The target is a polyketide cyclase from Undibacterium.

Target sequence: MATHIYNAIEIQRPVRQVFDYACSPTHWPDWHPPSLKLYMDHAGIATSGTRFEEDVRAGGRTGHLVWTVTECQDLQRWTGQATVDNGARLTVSYQFSAAPAGTLFERHLHYDLPNPLLNILNFLILRRRIAEESALSLRQLQAVLEAG

Starting minibinder: MLPYEISAEIYKASDDVTGLDLSIDSRDGSDNFTLTVEIDKGDRPKITLRNADGSLRPLEDFEKFDRDNPDAAKEFARILEEKSEEFNRLLHQ

Predicted starting complex, target first:
């Protein structure tokens, strides 16, 4: 069963700065708490067709993700799809647009869990925890960008 | 040491129904309950929460337990991953 988590935040910085930072996965450990380490051939923006890997910490365990970027529209949208070594699948989409004092950053997370027991746990508790973590990530992104 | 113990038991209720009991026992004895999940092929999962004496509790009490015990979700996930292969095998029997 697929789950959708949506978060949005205004960041008082130009769209160019927000886009370049958020869409450069080597920076993800700076603001996205589950992200531990990125394995990419190049630093910088991950454009369409880029493949890279990531170590994450979720539920007290380390997971490994294989990412493919499926869409990168400069200054507008970014989409990546990942498979987790436990069988989960994720799609993360970013949208960027103008706001009165900077940039509106929107993040969509879609995920599927690999077995019925985890789907039940998701229904009961994990969805709320993931939503709270996603909201924290955006606040940390805002804080990092607005400090620099 | 967590302030509670969590255990899980998988069972067959019938040829078509596979179940799991996830039991939580506080170490100070203040609360014990079991979340039961039964999957019947072709039907929605049945999810119940029961006190140790068998009486029903609102499922909201499980959610509250999770909020009050921030390490619980990690332990639930660990236990359920350990049981997932056996549960899937029995479910597809």
């Amino acid at each position: 069963m697929a789950t959708h988590i949506y978060n949005a935040i205004e960041i008082q910085r130009p769209v160019r700065q927000v886009f370049d930072y958020a869409c450069s996965p080597t920076h993800w450990p700076d603001w996205h708490p589950p992200s531990l380490k990125l394995y990419m051939d190049h630093a910088g923006i991950a454009t369409s067709g880029t493949r890279f890997e990531e170590d994450v910490r979720a539920g007290g365990r380390t997971g490994h993700l294989v990412w493919t970027v499926t869409e990168c529209q400069d200054l507008q949208r970014w989409t990546g799809q990942a498979t987790v070594d436990n069988g989960a699948r994720l799609t993360v989409s970013y949208q960027f647009s103008a706001a009165p004092a900077g940039t509106l950053f929107e993040r969509h997370l879609h995920y599927d869990l690999p077995n019925p027991l985890l789907n039940i746990l998701n229904f009961l508790i994990l969805r709320r925890r993931i939503a709270e973590e996603s909201a924290l990530s955006l606040r940390q992104l805002q804080a990092v960008l607005e400090a620099g | 040491m967590l302030p509670y113990e969590i255990s899980a038991e998988i069972y067959k209720a019938s040829d078509d129904v596979t179940g799991l009991d996830l039991s939580i026992d506080s170490r100070d004895g203040s609360d014990n309950f079991t979340l039961t999940v039964e999957i019947d092929k072709g039907d929605r999962p049945k999810i119940t929460l029961r006190n140790a004496d068998g009486s029903l509790r609102p499922l909201e009490d499980f959610e509250k337990f999770d909020r009050d015990n921030p390490d619980a979700a990690k332990e639930f996930a660990r236990i359920l991953e350990e049981k997932s292969e056996e549960f899937n095998r029995l479910l597809h029997q």

All structures and outcomes here are computed predictions, and none has been tested at the bench.

The first design changes the binder's leucine 35 to lysine in strand 3, aspartate 66 to isoleucine in helix 1, and proline 70 to leucine in helix 2. None of the original residues touches the target consistently. This variant is predicted to bind less tightly than the start, which remains the current lead. It finds no reliable placement on the target, so there are no contacts to explain the loss.

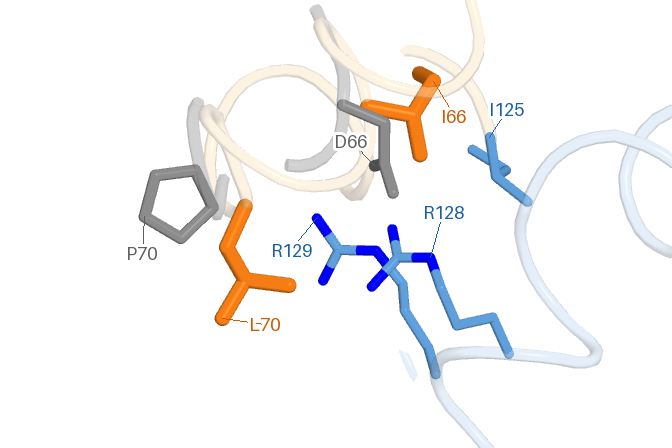
Aspartate 66 to isoleucine and proline 70 to leucine, overlaid on the starting pose, with old side chains gray, new ones orange, and target Ile125, Arg128 and Arg129 blue. Throughout, dashed lines are the polar contacts of just the one model drawn; the text follows the consensus of the predictions, so the two can differ.

Again from the start, we change isoleucine 47 to lysine in strand 4, arginine 67 to glycine in helix 1, and lysine 74 to aspartate in helix 2, all positions without a lasting target contact. Together these make for a far better predicted binder, which becomes the current lead. The binder shifts: Asp74 forms a salt bridge with target Arg61, and Lys47 lies against target Phe123, hydrogen bonding to its backbone. Binder Val37 and Pro45 also reach that ring, and Ile39 meets target Ile120. The charge reversal at 74 plausibly suits a basic patch, though no single edit can take the credit.

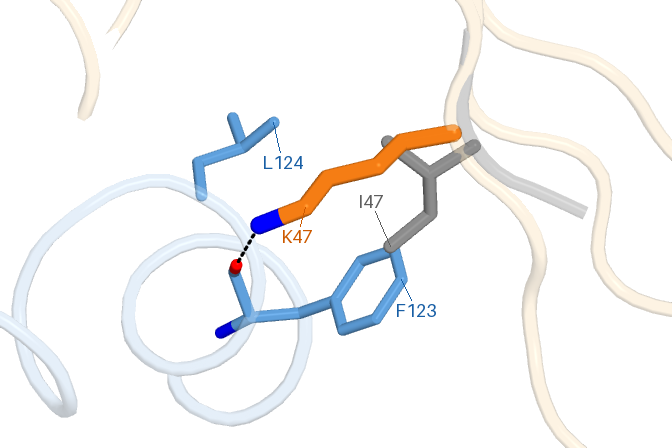
Isoleucine 47 to lysine beside target Phe123 and Leu124, with the old binder overlaid on the new pose.

Leu80, in the binder's helix 2, rests against target Leu117 and Ile120. If you change leucine 80 to isoleucine, predicted binding goes down, and the edit is dropped. Ile80 keeps Leu117 but loses Ile120. Moving the branch closer to the backbone probably costs some reach in this particular pose.

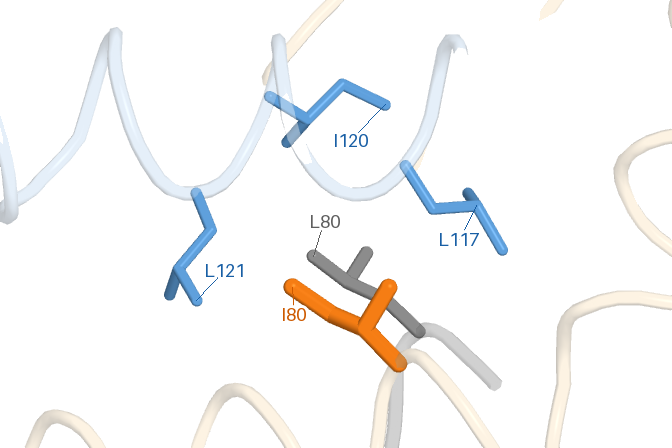
Leucine 80 to isoleucine among target Leu117, Ile120 and Leu121.

The next design returns lysine 47 to isoleucine, replacing the residue that contacts target Phe123 and hydrogen bonds to its backbone. Modelled binding is improved, and this becomes the current lead. The binder moves again, with Ile47 against both Ile120 and Phe123 of the target. Binder Leu20 picks up target Leu117, Ile39 gains Pro116, Val37 trades Phe123 and Leu124 for Ile120, and Pro45 leaves Phe123. A hydrocarbon side chain seems to suit this greasy surface, which suggests that the earlier gain came from position 67, 74 or both.

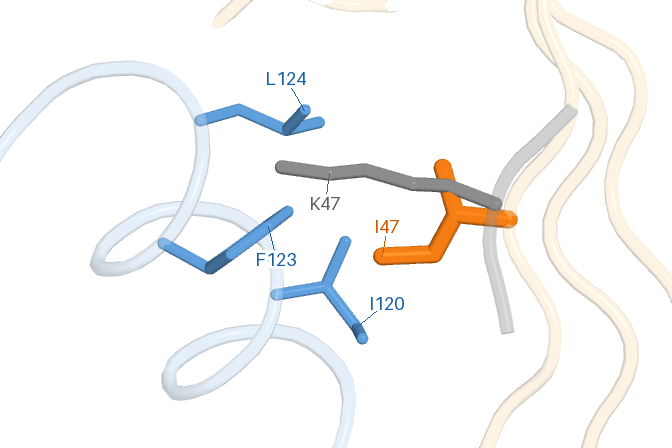
Lysine 47 to isoleucine near target Ile120, Phe123 and Leu124, with the old binder superposed on the new pose.

Now we change aspartate 66 to tryptophan. In the current lead, the aspartate lies against target Ile125 and forms salt bridges with Arg128 and Arg129. The resulting variant is predicted to be much the weaker binder and is set aside. The binder is displaced, with Trp66 against target Met1 and Pro116, and its Leu35, Ile47 and Phe62 lose target Leu124, Ile120 and Ile125, respectively. Presumably the charge pairing helps hold the binder in register, a job a bulky neutral ring cannot do.

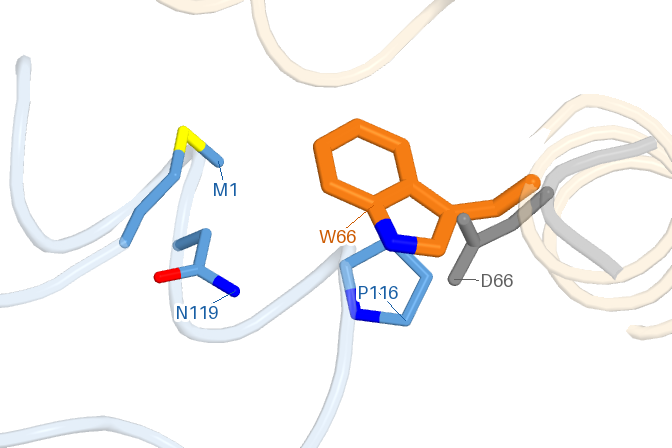
Aspartate 66 to tryptophan near target Met1, Pro116 and Asn119, with the old binder overlaid on the new pose.

Another design replaces the same salt-bridging residue, aspartate 66 to tyrosine, and adds phenylalanine 87 to tyrosine in helix 2, where the ring touches target Leu117. Applied to the current lead, the pair yields a far looser binder in the prediction, with no dependable docking. Losing the acid is the natural suspect, although a new hydroxyl beside a leucine could also hurt.

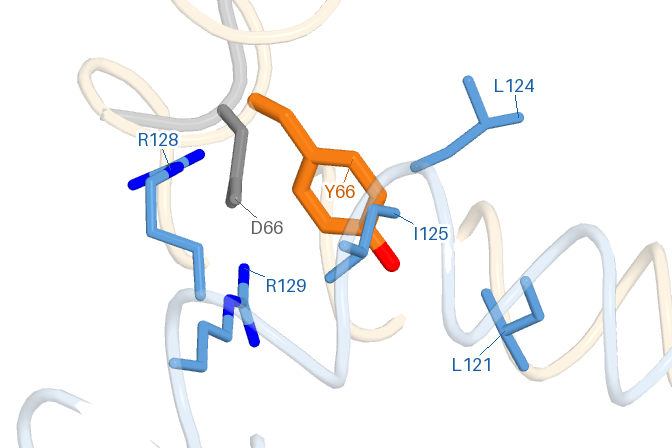
Aspartate 66 to tyrosine, overlaid on the current lead's pose near target Ile125, Arg128 and Arg129.

Next come glutamate 63 to aspartate, glycine 67 to isoleucine, and aspartate 74 to glutamine. The first two positions, in helix 1, only graze target Arg128, whereas Asp74 now pairs with target Arg57 and Arg129. Taken as a whole, this variant is expected to bind far less tightly than the current lead. Its placement is uncertain; neutralizing Asp74 is a likely cause, but the other edits may contribute.

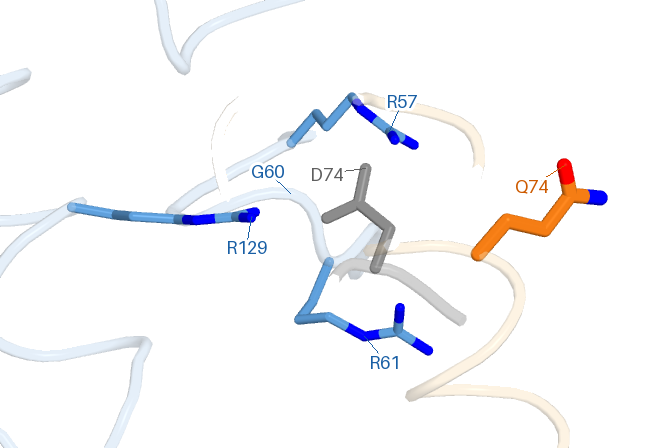
Aspartate 74 to glutamine, superposed on the current lead's pose beside target Arg57, Gly60, Arg61 and Arg129.

Along helix 2, we change alanine 73 to serine, arginine 78 to valine, and asparagine 88 to alanine. On the target, these residues respectively brush Ile125 and Arg129, skim Arg61, and lean on Asn115. The combination makes for a much worse predicted binder. Ser73 now meets target Arg129, Val78 meets Arg61 and Leu80 gains Leu121, but Ala88 holds nothing, and binder Phe76 and Ala77 lose target Leu124 and Arg61, respectively. The helix may sit less well, though these contacts hardly explain so large a drop.

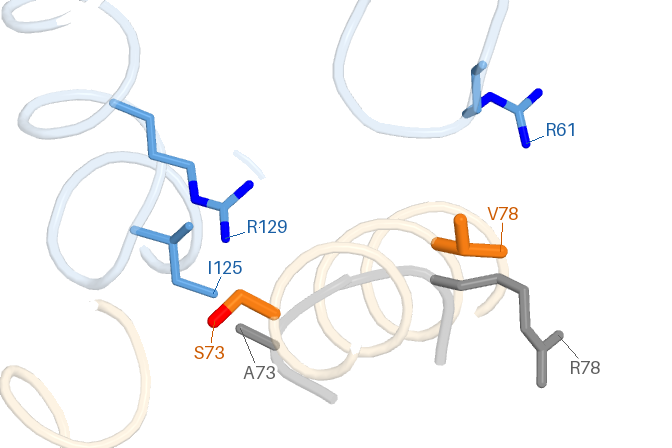
Alanine 73 to serine and arginine 78 to valine, with target Arg61, Ile125 and Arg129.

Binder Gly67 makes only glancing contact with target Arg128. If you change glycine 67 to tyrosine and nothing else, computed binding goes down sharply, so the glycine stays. No well-defined complex emerges. My guess is that a rigid aromatic ring fits poorly among the charged target side chains here.

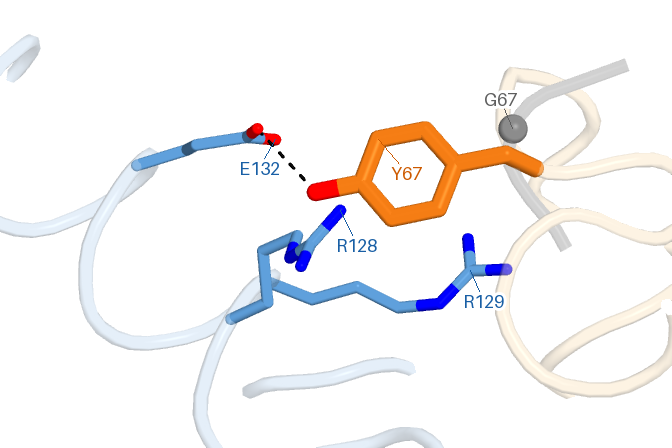
Glycine 67 to tyrosine beside target Arg128, Arg129 and Glu132.

We then revisit leucine 80 to isoleucine, this time with Ile47 in the binder and Leu80 touching only target Leu117. Predicted binding is improved, and the design becomes the current lead. Ile80 spans target Leu117 and Leu121, binder Phe76 also gains Leu121, and Asp74 adds a backbone hydrogen bond with target Arg61. The same edit hurt earlier, probably because the pose differed: the leucine then had a contact with target Ile120 to lose, and here it has none.

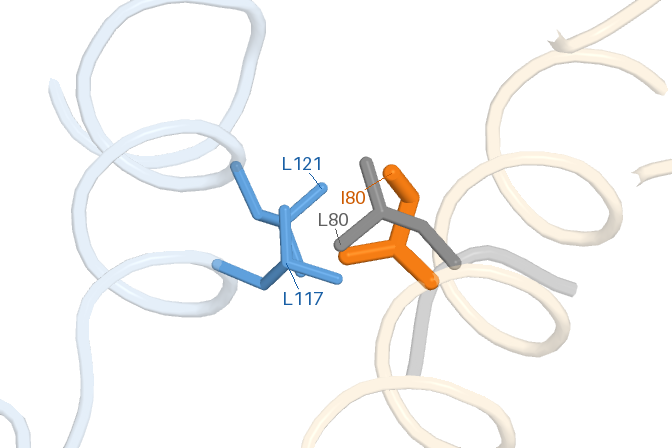
Leucine 80 to isoleucine with target Leu117 and Leu121.

The following design combines aspartate 66 to glutamine with aspartate 74 to alanine. Both acids pair with target Arg129; Asp66 also engages Ile125 and Arg128, and Asp74 has its bond to Arg61. Built from the current lead, this variant is expected to be the weaker binder by far. Gln66 hydrogen bonds to the backbone of target Leu124, Ala74 loses touch, and binder Leu35 and Phe76 give up hydrophobic contacts. A neutral hydrogen bond appears to be a poor substitute for the salt bridges.

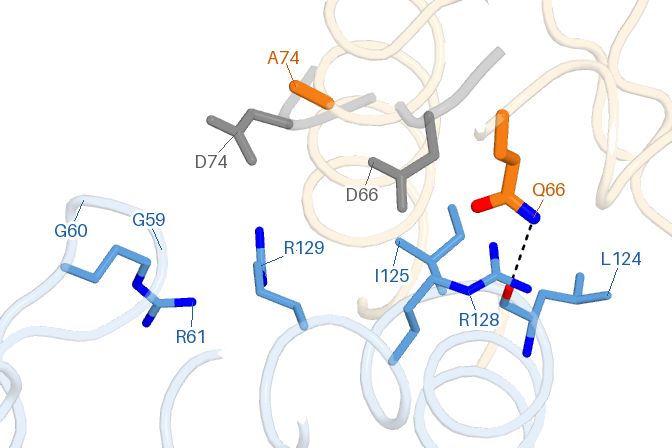
Aspartate 66 to glutamine and aspartate 74 to alanine, with target Arg61, Leu124, Ile125, Arg128 and Arg129.

In strand 3, binder Val37 sits against target Ile120. Changing valine 37 to isoleucine yields a binder predicted to be about equivalent to the current lead, and the valine is kept. The longer side chain adds target Leu117, while binder Leu35 loses target Leu124, so gain and loss may simply cancel.

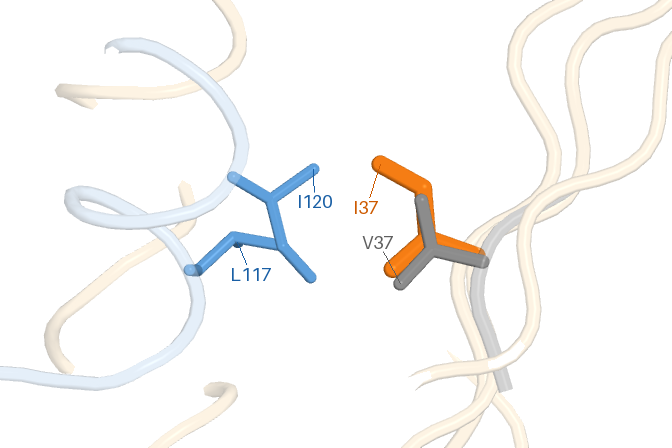
Valine 37 to isoleucine beside target Leu117 and Ile120.

Next we pair aspartate 74 to threonine with asparagine 88 to tyrosine. The aspartate engages target Arg61 and Arg129, and the asparagine touches target Asn115. This variant is predicted to bind much less tightly than the current lead. Thr74 settles against target Gly59 and hydrogen bonds to its backbone, Tyr88 meets target Pro116, and binder Asp66 and Asn69 gain backbone hydrogen bonds with target Arg129. However, binder Ile47, Phe76 and Ala77 all shed contacts. Again the new bonds seem not to repay the missing charge, though the tyrosine could share the blame.

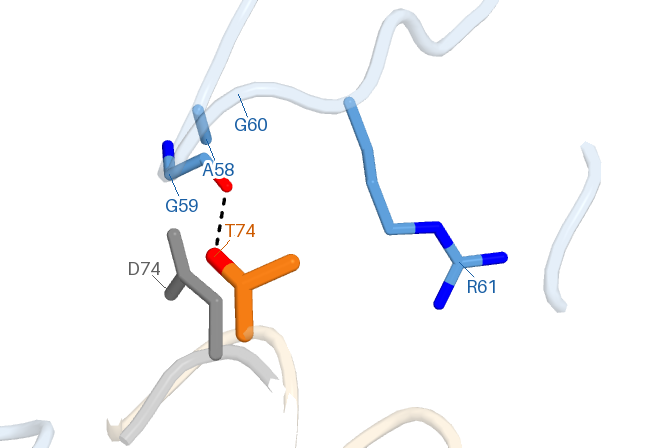
Aspartate 74 to threonine near target Ala58, Gly59, Gly60 and Arg61, with the old binder overlaid on the new pose.

Another helix 2 design changes phenylalanine 76 to tryptophan, alanine 77 to methionine, and leucine 91 to glycine. Phe76 covers target Leu121, Leu124 and Ile125, Ala77 fits against target Arg61 and Leu121, and Leu91 touches target Pro116. In the model, these edits make for a far worse binder. Trp76 loses Leu124, Met77 reaches target Gly59 and Leu126 instead, and Gly91 contacts nothing steadily. Binder Leu20, Ile47 and Phe62 also lose contacts. Despite some gains elsewhere, the larger side chains probably disturb an already snug fit.

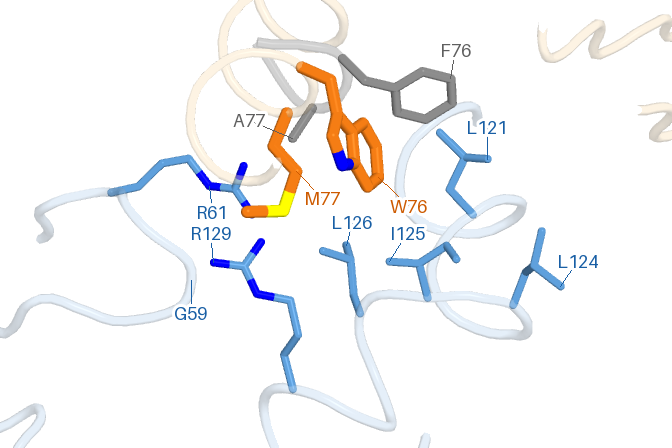
Phenylalanine 76 to tryptophan and alanine 77 to methionine, with target Gly59, Arg61, Leu121, Leu124, Ile125 and Leu126.

Consider leucine 35 to proline, alanine 73 to leucine, and glutamate 81 to aspartate. Leu35 touches target Leu124, Ala73 just reaches target Ile125 and Arg129, and Glu81, in helix 2, pairs with target Arg61 while lying against Leu121. If you make all three edits, expected binding falls steeply, and the binder has no convincing placement. Proline could disrupt the strand, leucine could crowd the interface, and aspartate could fall short of the arginine; this design cannot separate them.

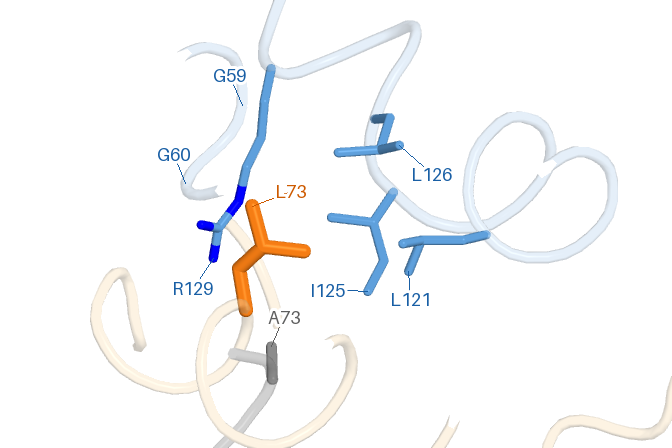
Alanine 73 to leucine among target Gly59, Gly60, Leu121, Ile125, Leu126 and Arg129.

A related design changes alanine 73 to phenylalanine, glutamate 81 to glycine, and phenylalanine 87 to valine. The first two start with the contacts just described, and Phe87 rests on target Leu117. Computed binding is severely impaired, and the current lead stands. Without a trustworthy complex, I can only suggest crowding at 73, a lost salt bridge and floppier helix at 81, or reduced coverage at 87.

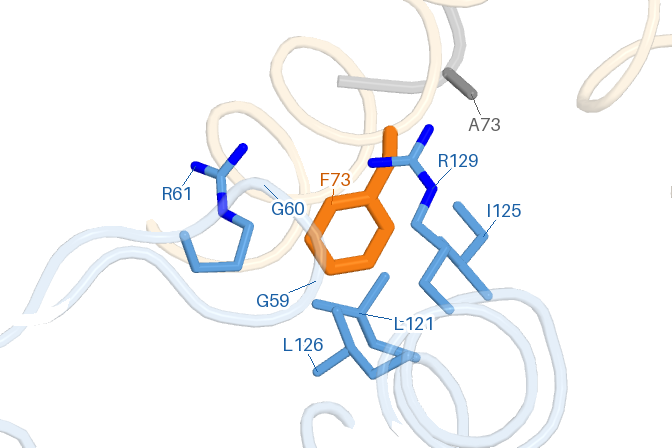
Alanine 73 to phenylalanine, overlaid on the current lead's pose near target Gly59, Gly60, Arg61, Ile125 and Arg129.

We also change proline 45 to alanine and glycine 67 to arginine. Pro45, in strand 4, touches target Ile120, while Gly67 has no persistent partner. Built from the current lead, this variant is predicted to be the stronger binder and takes its place. Ala45 keeps Ile120, and binder Ile39 and Asp43 gain target Leu117 and Pro116, respectively. Arg67 forms a salt bridge with target Glu132 and lies against Arg128, despite their like charges. The new bridge may outweigh that repulsion, or the strand may settle better without proline; neither edit is tested alone.

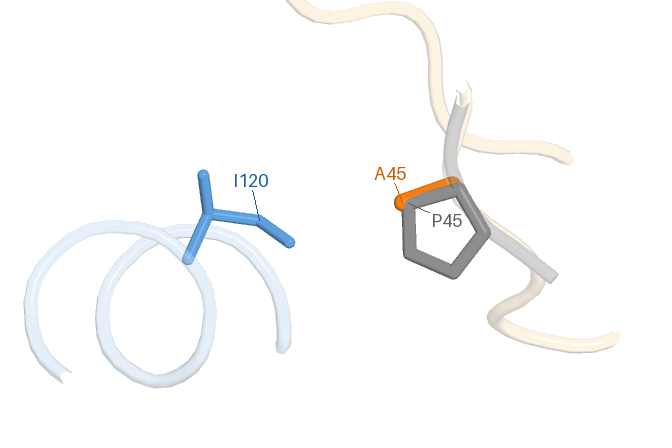
Proline 45 to alanine beside target Ile120.

That design is the best of the series and is predicted to bind far better than the start. It carries proline 45 to alanine, lysine 74 to aspartate, and leucine 80 to isoleucine, with Ile47 and Arg67 back as they began.

Final minibinder: MLPYEISAEIYKASDDVTGLDLSIDSRDGSDNFTLTVEIDKGDRAKITLRNADGSLRPLEDFEKFDRDNPDAADEFARIIEEKSEEFNRLLHQ

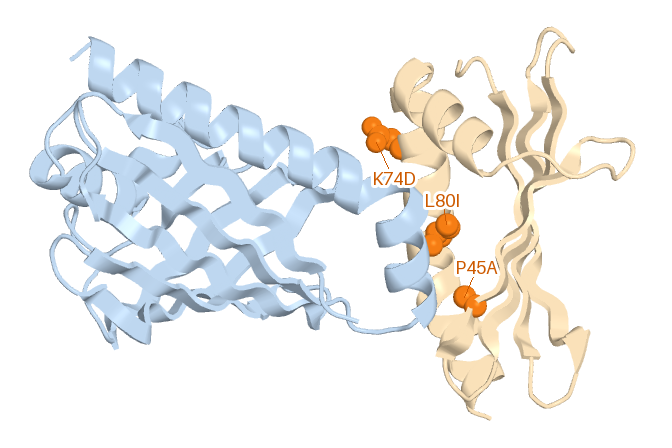
The final complex, with the target pale blue, the binder pale orange, and side chains that differ from the start as orange spheres.

The predictions favor a binder that covers the target's hydrophobic helical surface, from Pro116 to Ile125, with well-fitted nonpolar side chains. The binder's strands supply Leu20, Leu35, Val37, Ile39, Ala45 and Ile47, and its helices add Phe62, Phe76, Ile80 and Phe87. Isoleucine is preferred over lysine at 47, does about as well as valine at 37, and beats leucine at 80 once Ile47 is present.

Beside that surface, the predictions favor acids facing the target's arginines: binder Asp66 for Arg128 and Arg129, Asp74 for Arg57 and Arg129, and Glu81 for Arg61, with binder Arg67 answering target Glu132. They disfavor replacing those acids, placing an aromatic ring at 66 or 67, and enlarging the binder's Ala73 or Ala77, although the evidence at 73, 74, 77 and 81 comes only from combined edits.